Researcher: How does a binder grip a site where greasy and aromatic side chains on strands lie beside a loop rich in charge? The target is a SPOR domain-containing protein from Ligilactobacillus salivarius, and the binder is a nanobody.

Target sequence: MESVYIVQMTFSGVKNYVVGVFENLEDAEKVATDKMSKVTNDYYWVDGIPGTKFLVENAKEKIQVMLTVKKYLVNNK

Starting nanobody: QLQLVESGGGLVQAGGSMRLSCAASRNIDRYSYGWHRQAPGKQRELVAKIFFGYADEADSVKGRFTISRDNTKNTVYLQMNSLKVEDTAVYYCAAEDTRTGEYYWGQGTQVTVSS

Co-folded model of the target and the binder:
Amino acid sequence: MESVYIVQMTFSGVKNYVVGVFENLEDAEKVATDKMSKVTNDYYWVDGIPGTKFLVENAKEKIQVMLTVKKYLVNNK
Amino acid sequence: QLQLVESGGGLVQAGGSMRLSCAASRNIDRYSYGWHRQAPGKQRELVAKIFFGYADEADSVKGRFTISRDNTKNTVYLQMNSLKVEDTAVYYCAAEDTRTGEYYWGQGTQVTVSS
């Protein structure tokens, strides 16, 4: 069974962009942290439901930047 | 300090519906919000939780209970349908700081389901 990981970036909770599609989790996580690092070096991972992770900025009350890493199964013939 | 206030509990017949509300005093994006319940003589158990619109309900209530959040009102809801006598419990709203693991609790609201 094959899967991909899709990285999406959200600004101020309004816009959601696909950053990239990756074959393995490590590459997806590395790209997500690279993107976040251009905004802040103070961030952490939050686990969601199985197959979903969030990379969130460490903010007092409002998160302006978040990335999601979601696993998707590739449809077979 | 985050404050949570539950409302909407009471008496309902089996098969009925009820909606609980939890008003939070602040809108804190990194917090995960949820509902727990404690029946007499039992341990408190997680019923449902929500983070950034990603909801998860416990297997024992899945398909009957739905958690949702209105960010404009800082309010979390638990819609309870097809209620059973075994759903009788004190229901507590909770928030978890996802960075530290610290929990904040409301005072609880009684839900009583009669046959």
């Amino acid at each position: 069974m094959e899967s991909v990981y899709i990285v999406q970036m959200t600004f101020s909770g309004v816009k959601n962009y696909v950053v990239g599609v990756f074959e393995n989790l490590e590459d997806a996580e590395k790209v997500a942290t690279d993107k976040m690092s251009k905004v802040t070096n103070d961030y952490y991972w939050v686990d969601g439901i199985p197959g979903t992770k969030f990379l969130v900025e460490n903010a007092k009350e409002k998160i302006q930047v978040m990335l999601t890493v979601k696993k998707y199964l590739v449809n077979n013939k | 300090q985050l404050q949570l206030v539950e409302s909407g509990g009471g008496l309902v017949q089996a098969g009925g519906s009820m909606r609980l509300s939890c008003a939070a005093s602040r809108n804190i994006d990194r917090y995960s919000y949820g509902w727990h319940r404690q029946a007499p003589g039992k341990q408190r158990e997680l019923v449902a939780k929500i983070f950034f619109g990603y909801a998860d309900e416990a297997d024992s209530v899945k398909g009957r209970f739905t958690i949702s959040r209105d960010n404009t009102k800082n309010t979390v809801y638990l819609q309870m349908n097809s209620l059973k006598v075994e759903d009788t419990a004190v229901y507590y709203c909770a928030a978890e700081d996802t960075r530290t693991g610290e929990y904040y609790w409301g005072q609880g609201t009684q839900v009583t389901v009669s046959s």

Modeller: It has to cover nonpolar surface while leaving polar groups with partners. Every structure here is a prediction, and each verdict on binding is computed from it, not measured. Numbering is sequential along each chain, with no antibody scheme.

Researcher: What does R30L do? In CDR1, the binder's Arg30 rests against target Tyr44 and hydrogen-bonds to the backbone of Ala59 and Lys60.

Modeller: The design is predicted to bind far better, so the mutation is kept. Leu30 contacts target Tyr44, Val56, Ala59 and Ile63, and binder Asp29 gains a salt bridge to target Lys62. In this setting, nonpolar burial seems to outweigh the lost hydrogen bonds.

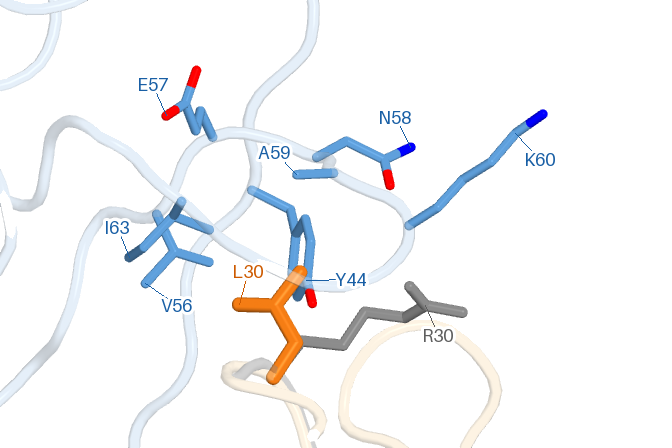
R30L, with the old side chain gray, the new one orange, and target residues including Tyr44, Val56, Ala59 and Ile63 blue. In every panel, a dashed line is a polar contact in that particular model; some don't hold up in repeat predictions, and the text doesn't count them.

Researcher: And Y54D/D56T in CDR2? Tyr54 covers target Ile49, Thr52, Phe54 and Thr68, while Asp56 meets target Pro50.

Modeller: That pair is predicted to bind far worse. Asp54 still reaches target Ile49 and Phe54, bonding to the former's backbone, and Thr56 touches Ile49 too. Replacing a ring with a charge on nonpolar surface is a plausible cost, though neither mutation is isolated.

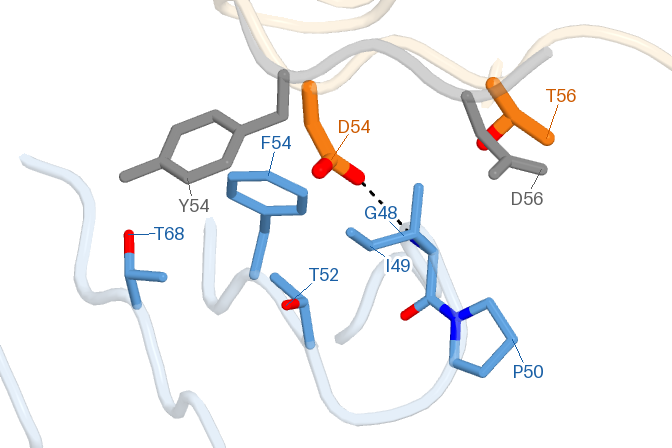
Y54D/D56T beside target Ile49, Pro50, Thr52, Phe54 and Thr68.

Researcher: What about L30F, where leucine sits among target Tyr44, Val56, Ala59 and Ile63?

Modeller: It is predicted to bind worse than the best design so far. Phe30 only grazes target Tyr44 and Ile63, and the binder shifts, losing contacts with target Glu61. The ring probably fits this space poorly.

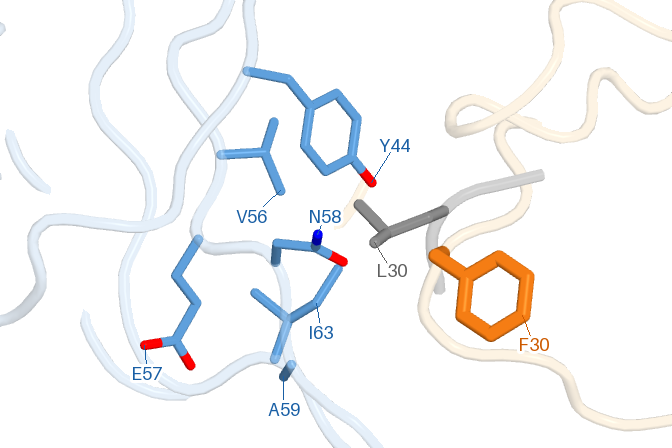
L30F among target Tyr44, Val56, Ala59 and Ile63.

Researcher: Take I28E/F51L. Ile28 brushes target Lys60 and Glu61, and Phe51 lies against target Val46 and Phe54.

Modeller: Predicted binding is worse. In a shifted pose, Glu28 has no stable partner and Leu51 meets target Phe54 and Met66. Either reduced cover of the strands or an acid near target Glu61 could be responsible.

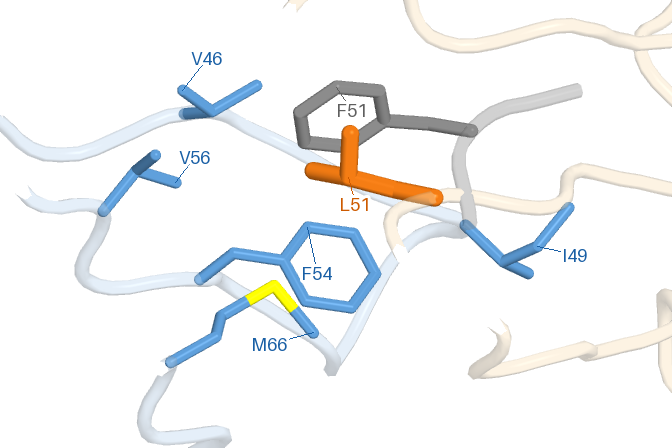
F51L with target Val46, Phe54 and Met66.

Researcher: How does N27G/L30R fare? Asn27 skims target Glu61 and Lys62, and Leu30 occupies the nonpolar patch by target Tyr44.

Modeller: This design is predicted to bind much worse. Gly27 makes a backbone hydrogen bond to target Lys62, and Arg30 bonds to the backbone of target Lys60. Losing leucine's contacts probably hurts in this background, and glycine may loosen the loop.

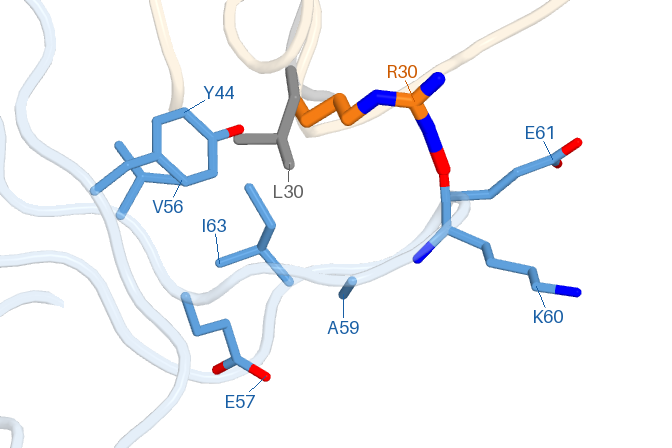
L30R near target Tyr44, Val56, Lys60 and Ile63.

Researcher: In CDR3, Arg99 leans on target Tyr44 and makes a backbone hydrogen bond to it. What follows from R99T?

Modeller: Far worse binding is predicted. Thr99 hardly reaches that tyrosine, and the binder moves, giving up contacts with target Glu61. Threonine may be too short to brace this edge.

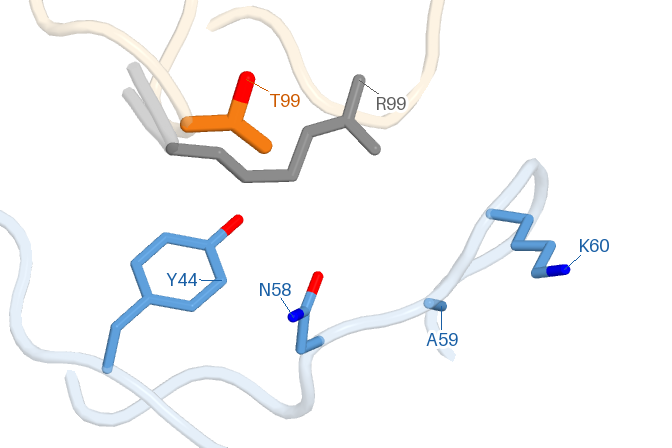
R99T beside target Tyr44 and Asn58.

Researcher: And K49W/T98W? Lys49 bonds to the backbone of target Gly48 and touches Ile49; Thr98 hydrogen-bonds to target Tyr44 and touches Val46.

Modeller: The nanobody is predicted to bind far worse. Its placement is too uncertain to describe new contacts. One or both tryptophans may crowd the interface.

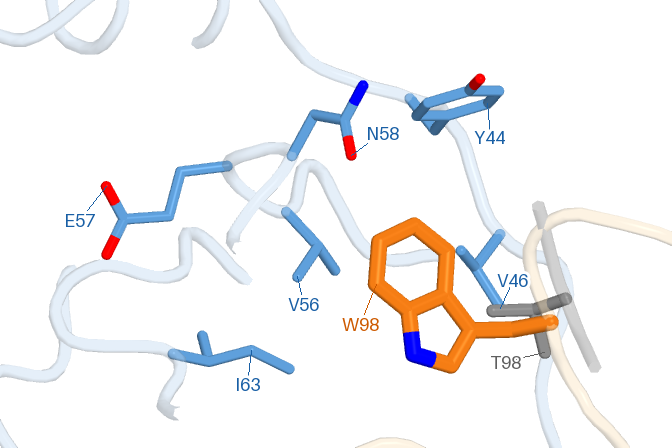
T98W with target Tyr44, Val46 and Val56.

Researcher: What of N27D, given Asn27's light contact with target Glu61 and Lys62?

Modeller: It is predicted to bind worse. Asp27 holds no lasting contact, the pose changes, and binder Arg26 and Asp29 lose their links to target Glu61. Repulsion from that glutamate is one possible cause.

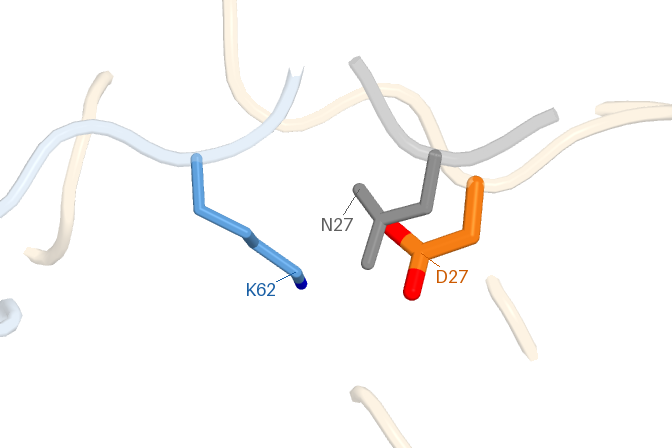
N27D beside target Lys62.

Researcher: Consider K49T/F52L. Lys49 engages target Gly48 and Ile49, and Phe52 sits against target Ile63 and Met66.

Modeller: Together they give much worse predicted binding. Leu52 keeps the same partners and Thr49 still touches target Ile49, but the backbone hydrogen bond disappears and the binder shifts. The missing bond, the missing ring or both may matter.

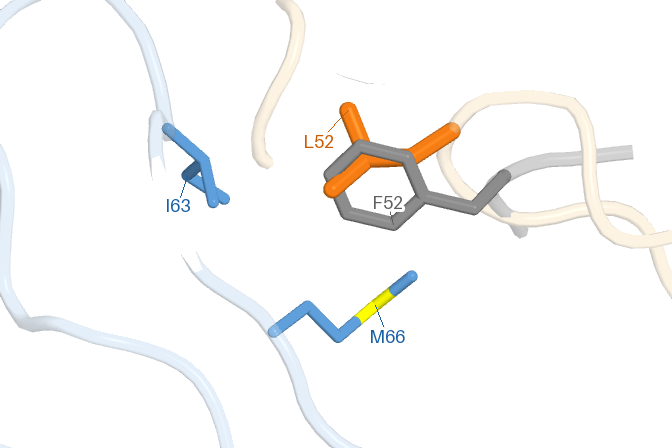
F52L against target Ile63 and Met66.

Researcher: Ser32 in CDR1 has no consistent contact with the target. What happens with S32I?

Modeller: This one is predicted to bind better and becomes the best design so far. Ile32 reaches target Val46, and the added nonpolar contact probably helps. CDR1 also rearranges its hold on target Glu61, with binder Asn27 and Leu30 taking over from Arg26 and Asp29.

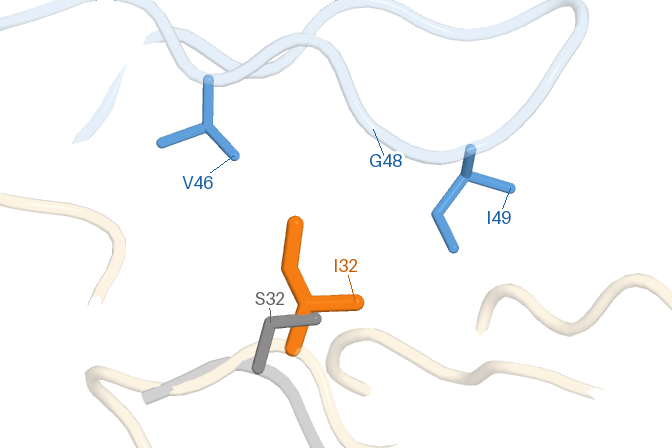
S32I near target Val46, Gly48 and Ile49.

Researcher: From there, D29L? Asp29 lies along target Lys62 and Ile63 and hydrogen-bonds to the latter's backbone.

Modeller: The prediction is for worse binding. Leu29 retains only target Lys62. Its side chain cannot hydrogen-bond, which may cost the loop an anchor.

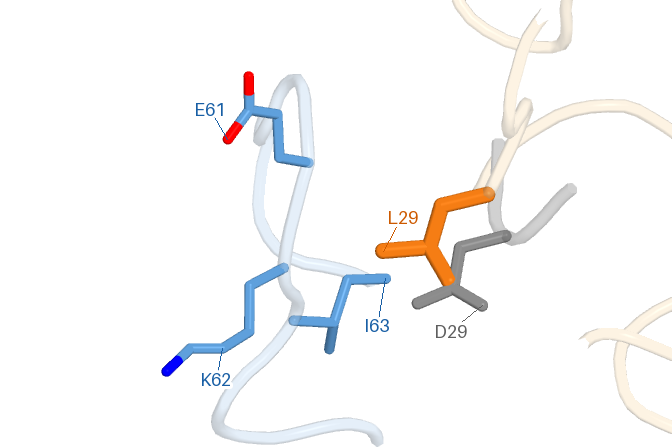
D29L alongside target Glu61, Lys62 and Ile63.

Researcher: F52Y adds a hydroxyl to the ring touching target Ile63 and Met66. How does that compare?

Modeller: It is predicted to bind worse. Tyr52 keeps both partners, adds target Gly13 and bonds to the backbone of Ile63, while binder Asp29 loses its packing against that residue. The contacts don't clearly explain the decline.

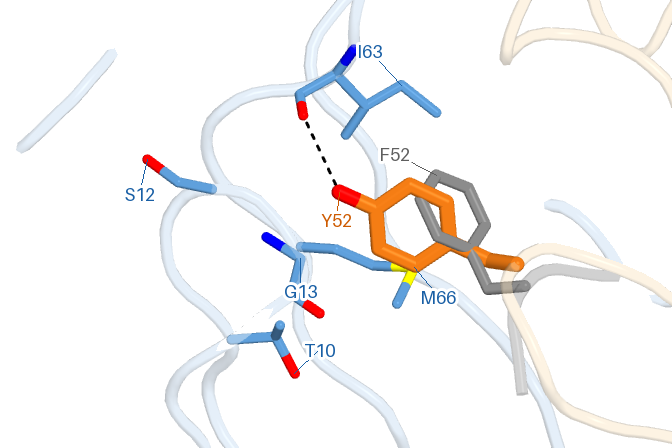
F52Y with target Gly13, Ile63 and Met66.

Researcher: And I50D, where Ile50 only just reaches target Ile49?

Modeller: That design is predicted to bind far worse, and no reliable arrangement of the complex emerges. So faint a contact cannot account for this; a charge may disturb the binder's own packing beneath CDR2.

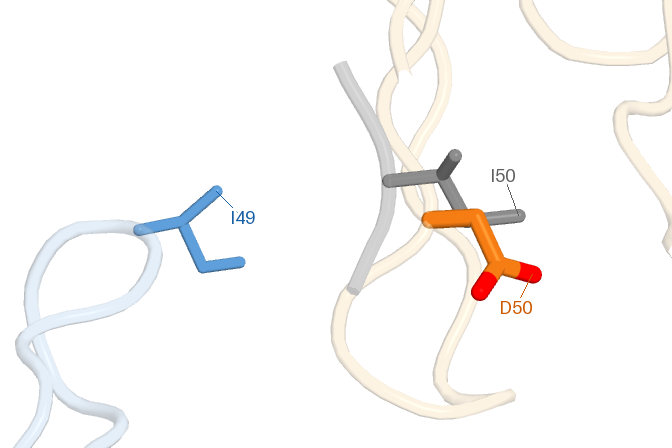
I50D near target Ile49.

Researcher: What does I50V do to that same glancing contact with target Ile49?

Modeller: Predicted binding is about the same, and isoleucine stays. Val50 brushes the same residue, consistent with a mainly structural role that either nonpolar side chain can fill.

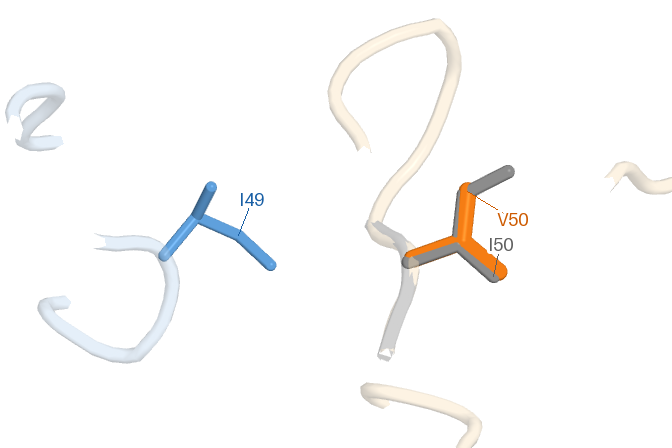
I50V near target Ile49.

Researcher: How about L30R/Y33V? Leu30 now touches target Glu61 and Ile63, and Tyr33 has no regular target partner.

Modeller: The pair is predicted to bind better, and both mutations carry forward. Arg30 bonds to the backbone of target Ala59 and Lys60, Val33 makes no stable contact, and binder Ile32 gains target Gly48. The changes at 32 and 33 may seat the loop in a way that suits arginine, but neither mutation in this pair can be credited alone.

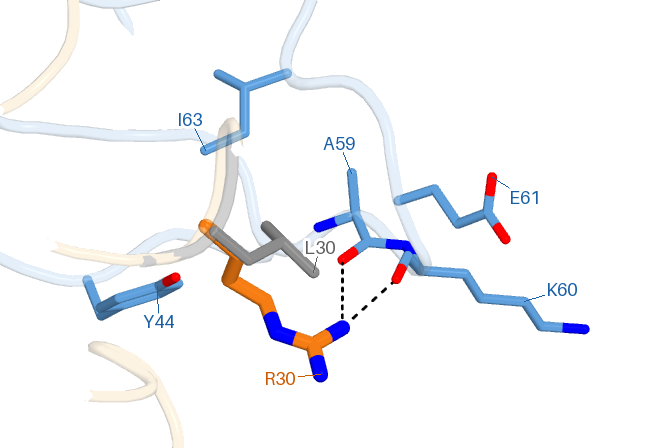
L30R with target Ala59, Lys60, Glu61 and Ile63.

Researcher: What about D29W? Asp29 still contacts target Lys62 and Ile63, with its bond to the backbone.

Modeller: Against the best design so far, it is predicted to bind worse. Trp29 touches only target Lys62, as leucine did, so bulk seems a poor substitute for aspartate's interactions.

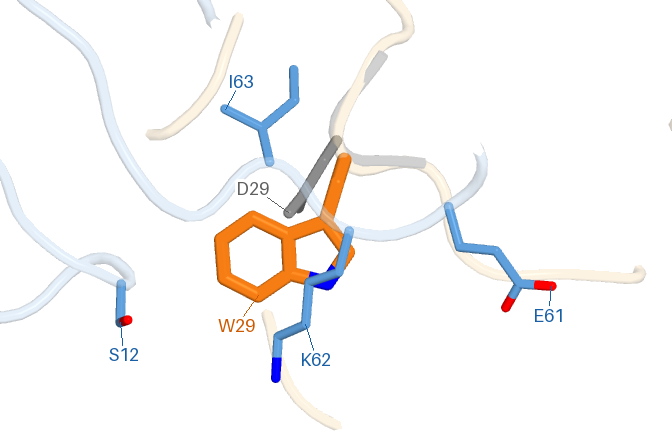
D29W beside target Glu61, Lys62 and Ile63.

Researcher: And D56Y, where Asp56 rests on target Pro50?

Modeller: Predicted binding is essentially unchanged, so aspartate remains. Tyr56 meets the same proline, and its ring finds no additional partner.

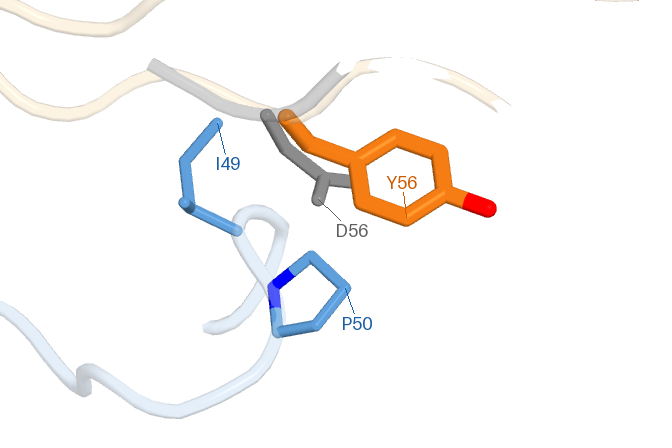
D56Y by target Ile49 and Pro50.

Researcher: Take I50V/F52N. Ile50 grazes target Ile49, and Phe52 covers target Ile63 and Met66.

Modeller: This combination is predicted to bind worse. Val50 keeps its faint contact, but Asn52 holds only target Met66. Since I50V alone made little difference in an earlier background, losing the ring is the likelier cause.

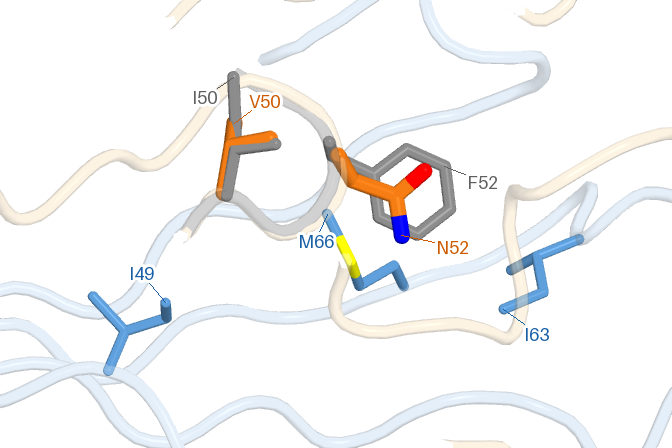
I50V/F52N with target Ile49, Ile63 and Met66.

Researcher: What comes of D29R/D56E? Asp29 engages target Lys62 and Ile63, and Asp56 touches target Pro50.

Modeller: Much worse binding is predicted. Arg29 keeps target Lys62 and the bond to Ile63's backbone but loses the packing against Ile63; Glu56 stays on target Pro50. Positive charge beside that lysine may be unfavorable, although the two mutations aren't separated.

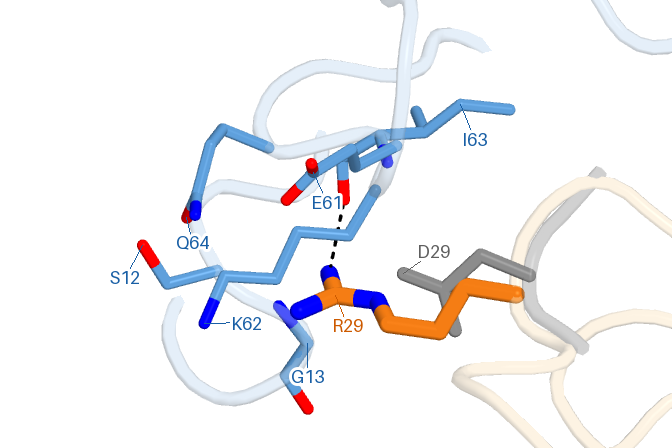
D29R near target Glu61, Lys62 and Ile63.

Researcher: Which design is best overall?

Modeller: The one that differs from the start by S32I/Y33V, with position 30 back at arginine. It is predicted to bind far better than the start, with a confidently modelled interface.

Its sequence is: QLQLVESGGGLVQAGGSMRLSCAASRNIDRYIVGWHRQAPGKQRELVAKIFFGYADEADSVKGRFTISRDNTKNTVYLQMNSLKVEDTAVYYCAAEDTRTGEYYWGQGTQVTVSS

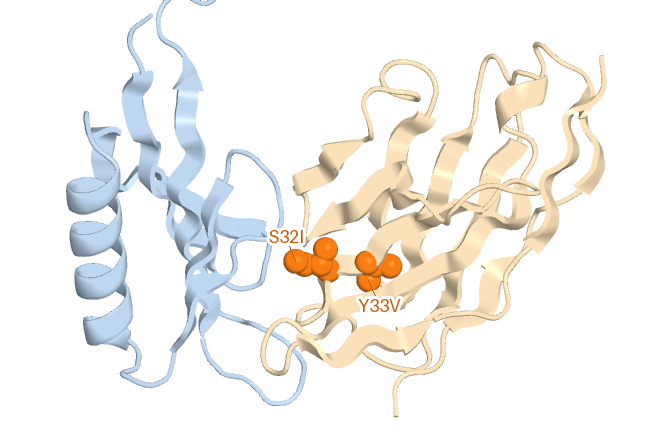
The whole final complex, with the target pale blue, the binder pale orange and side chains that differ from the start as orange spheres.

Researcher: So what does this target want from a binder?

Modeller: The predictions favor aromatic cover from CDR2: Phe51 over target Val46, Ile49, Phe54 and Val56, Phe52 over target Ile63 and Met66, and Tyr54 over target Thr52, Phe54 and Thr68. Only Phe52 among these is varied alone, and even an added hydroxyl is disfavored. A nonpolar Ile32 extends the binder's cover toward target Gly48.

Around that center, they favor polar groups that meet the target's backbone, namely binder Asp29, Lys49 and, depending on its neighbors, Arg30, where leucine does better in the starting background. Binder Thr98 and Arg99 hold target Tyr44. Binder position 50 suits isoleucine or valine, and 56 accepts aspartate or tyrosine.

In the binder, the predictions argue against acids at 27 or 50, greasy replacements at 29, phenylalanine at 30 and shortening 99 to threonine. Less certainly, because they come in pairs, they also disfavor arginine at 29, aspartate at 54, smaller residues at 51 or 52, and tryptophans at 49 and 98.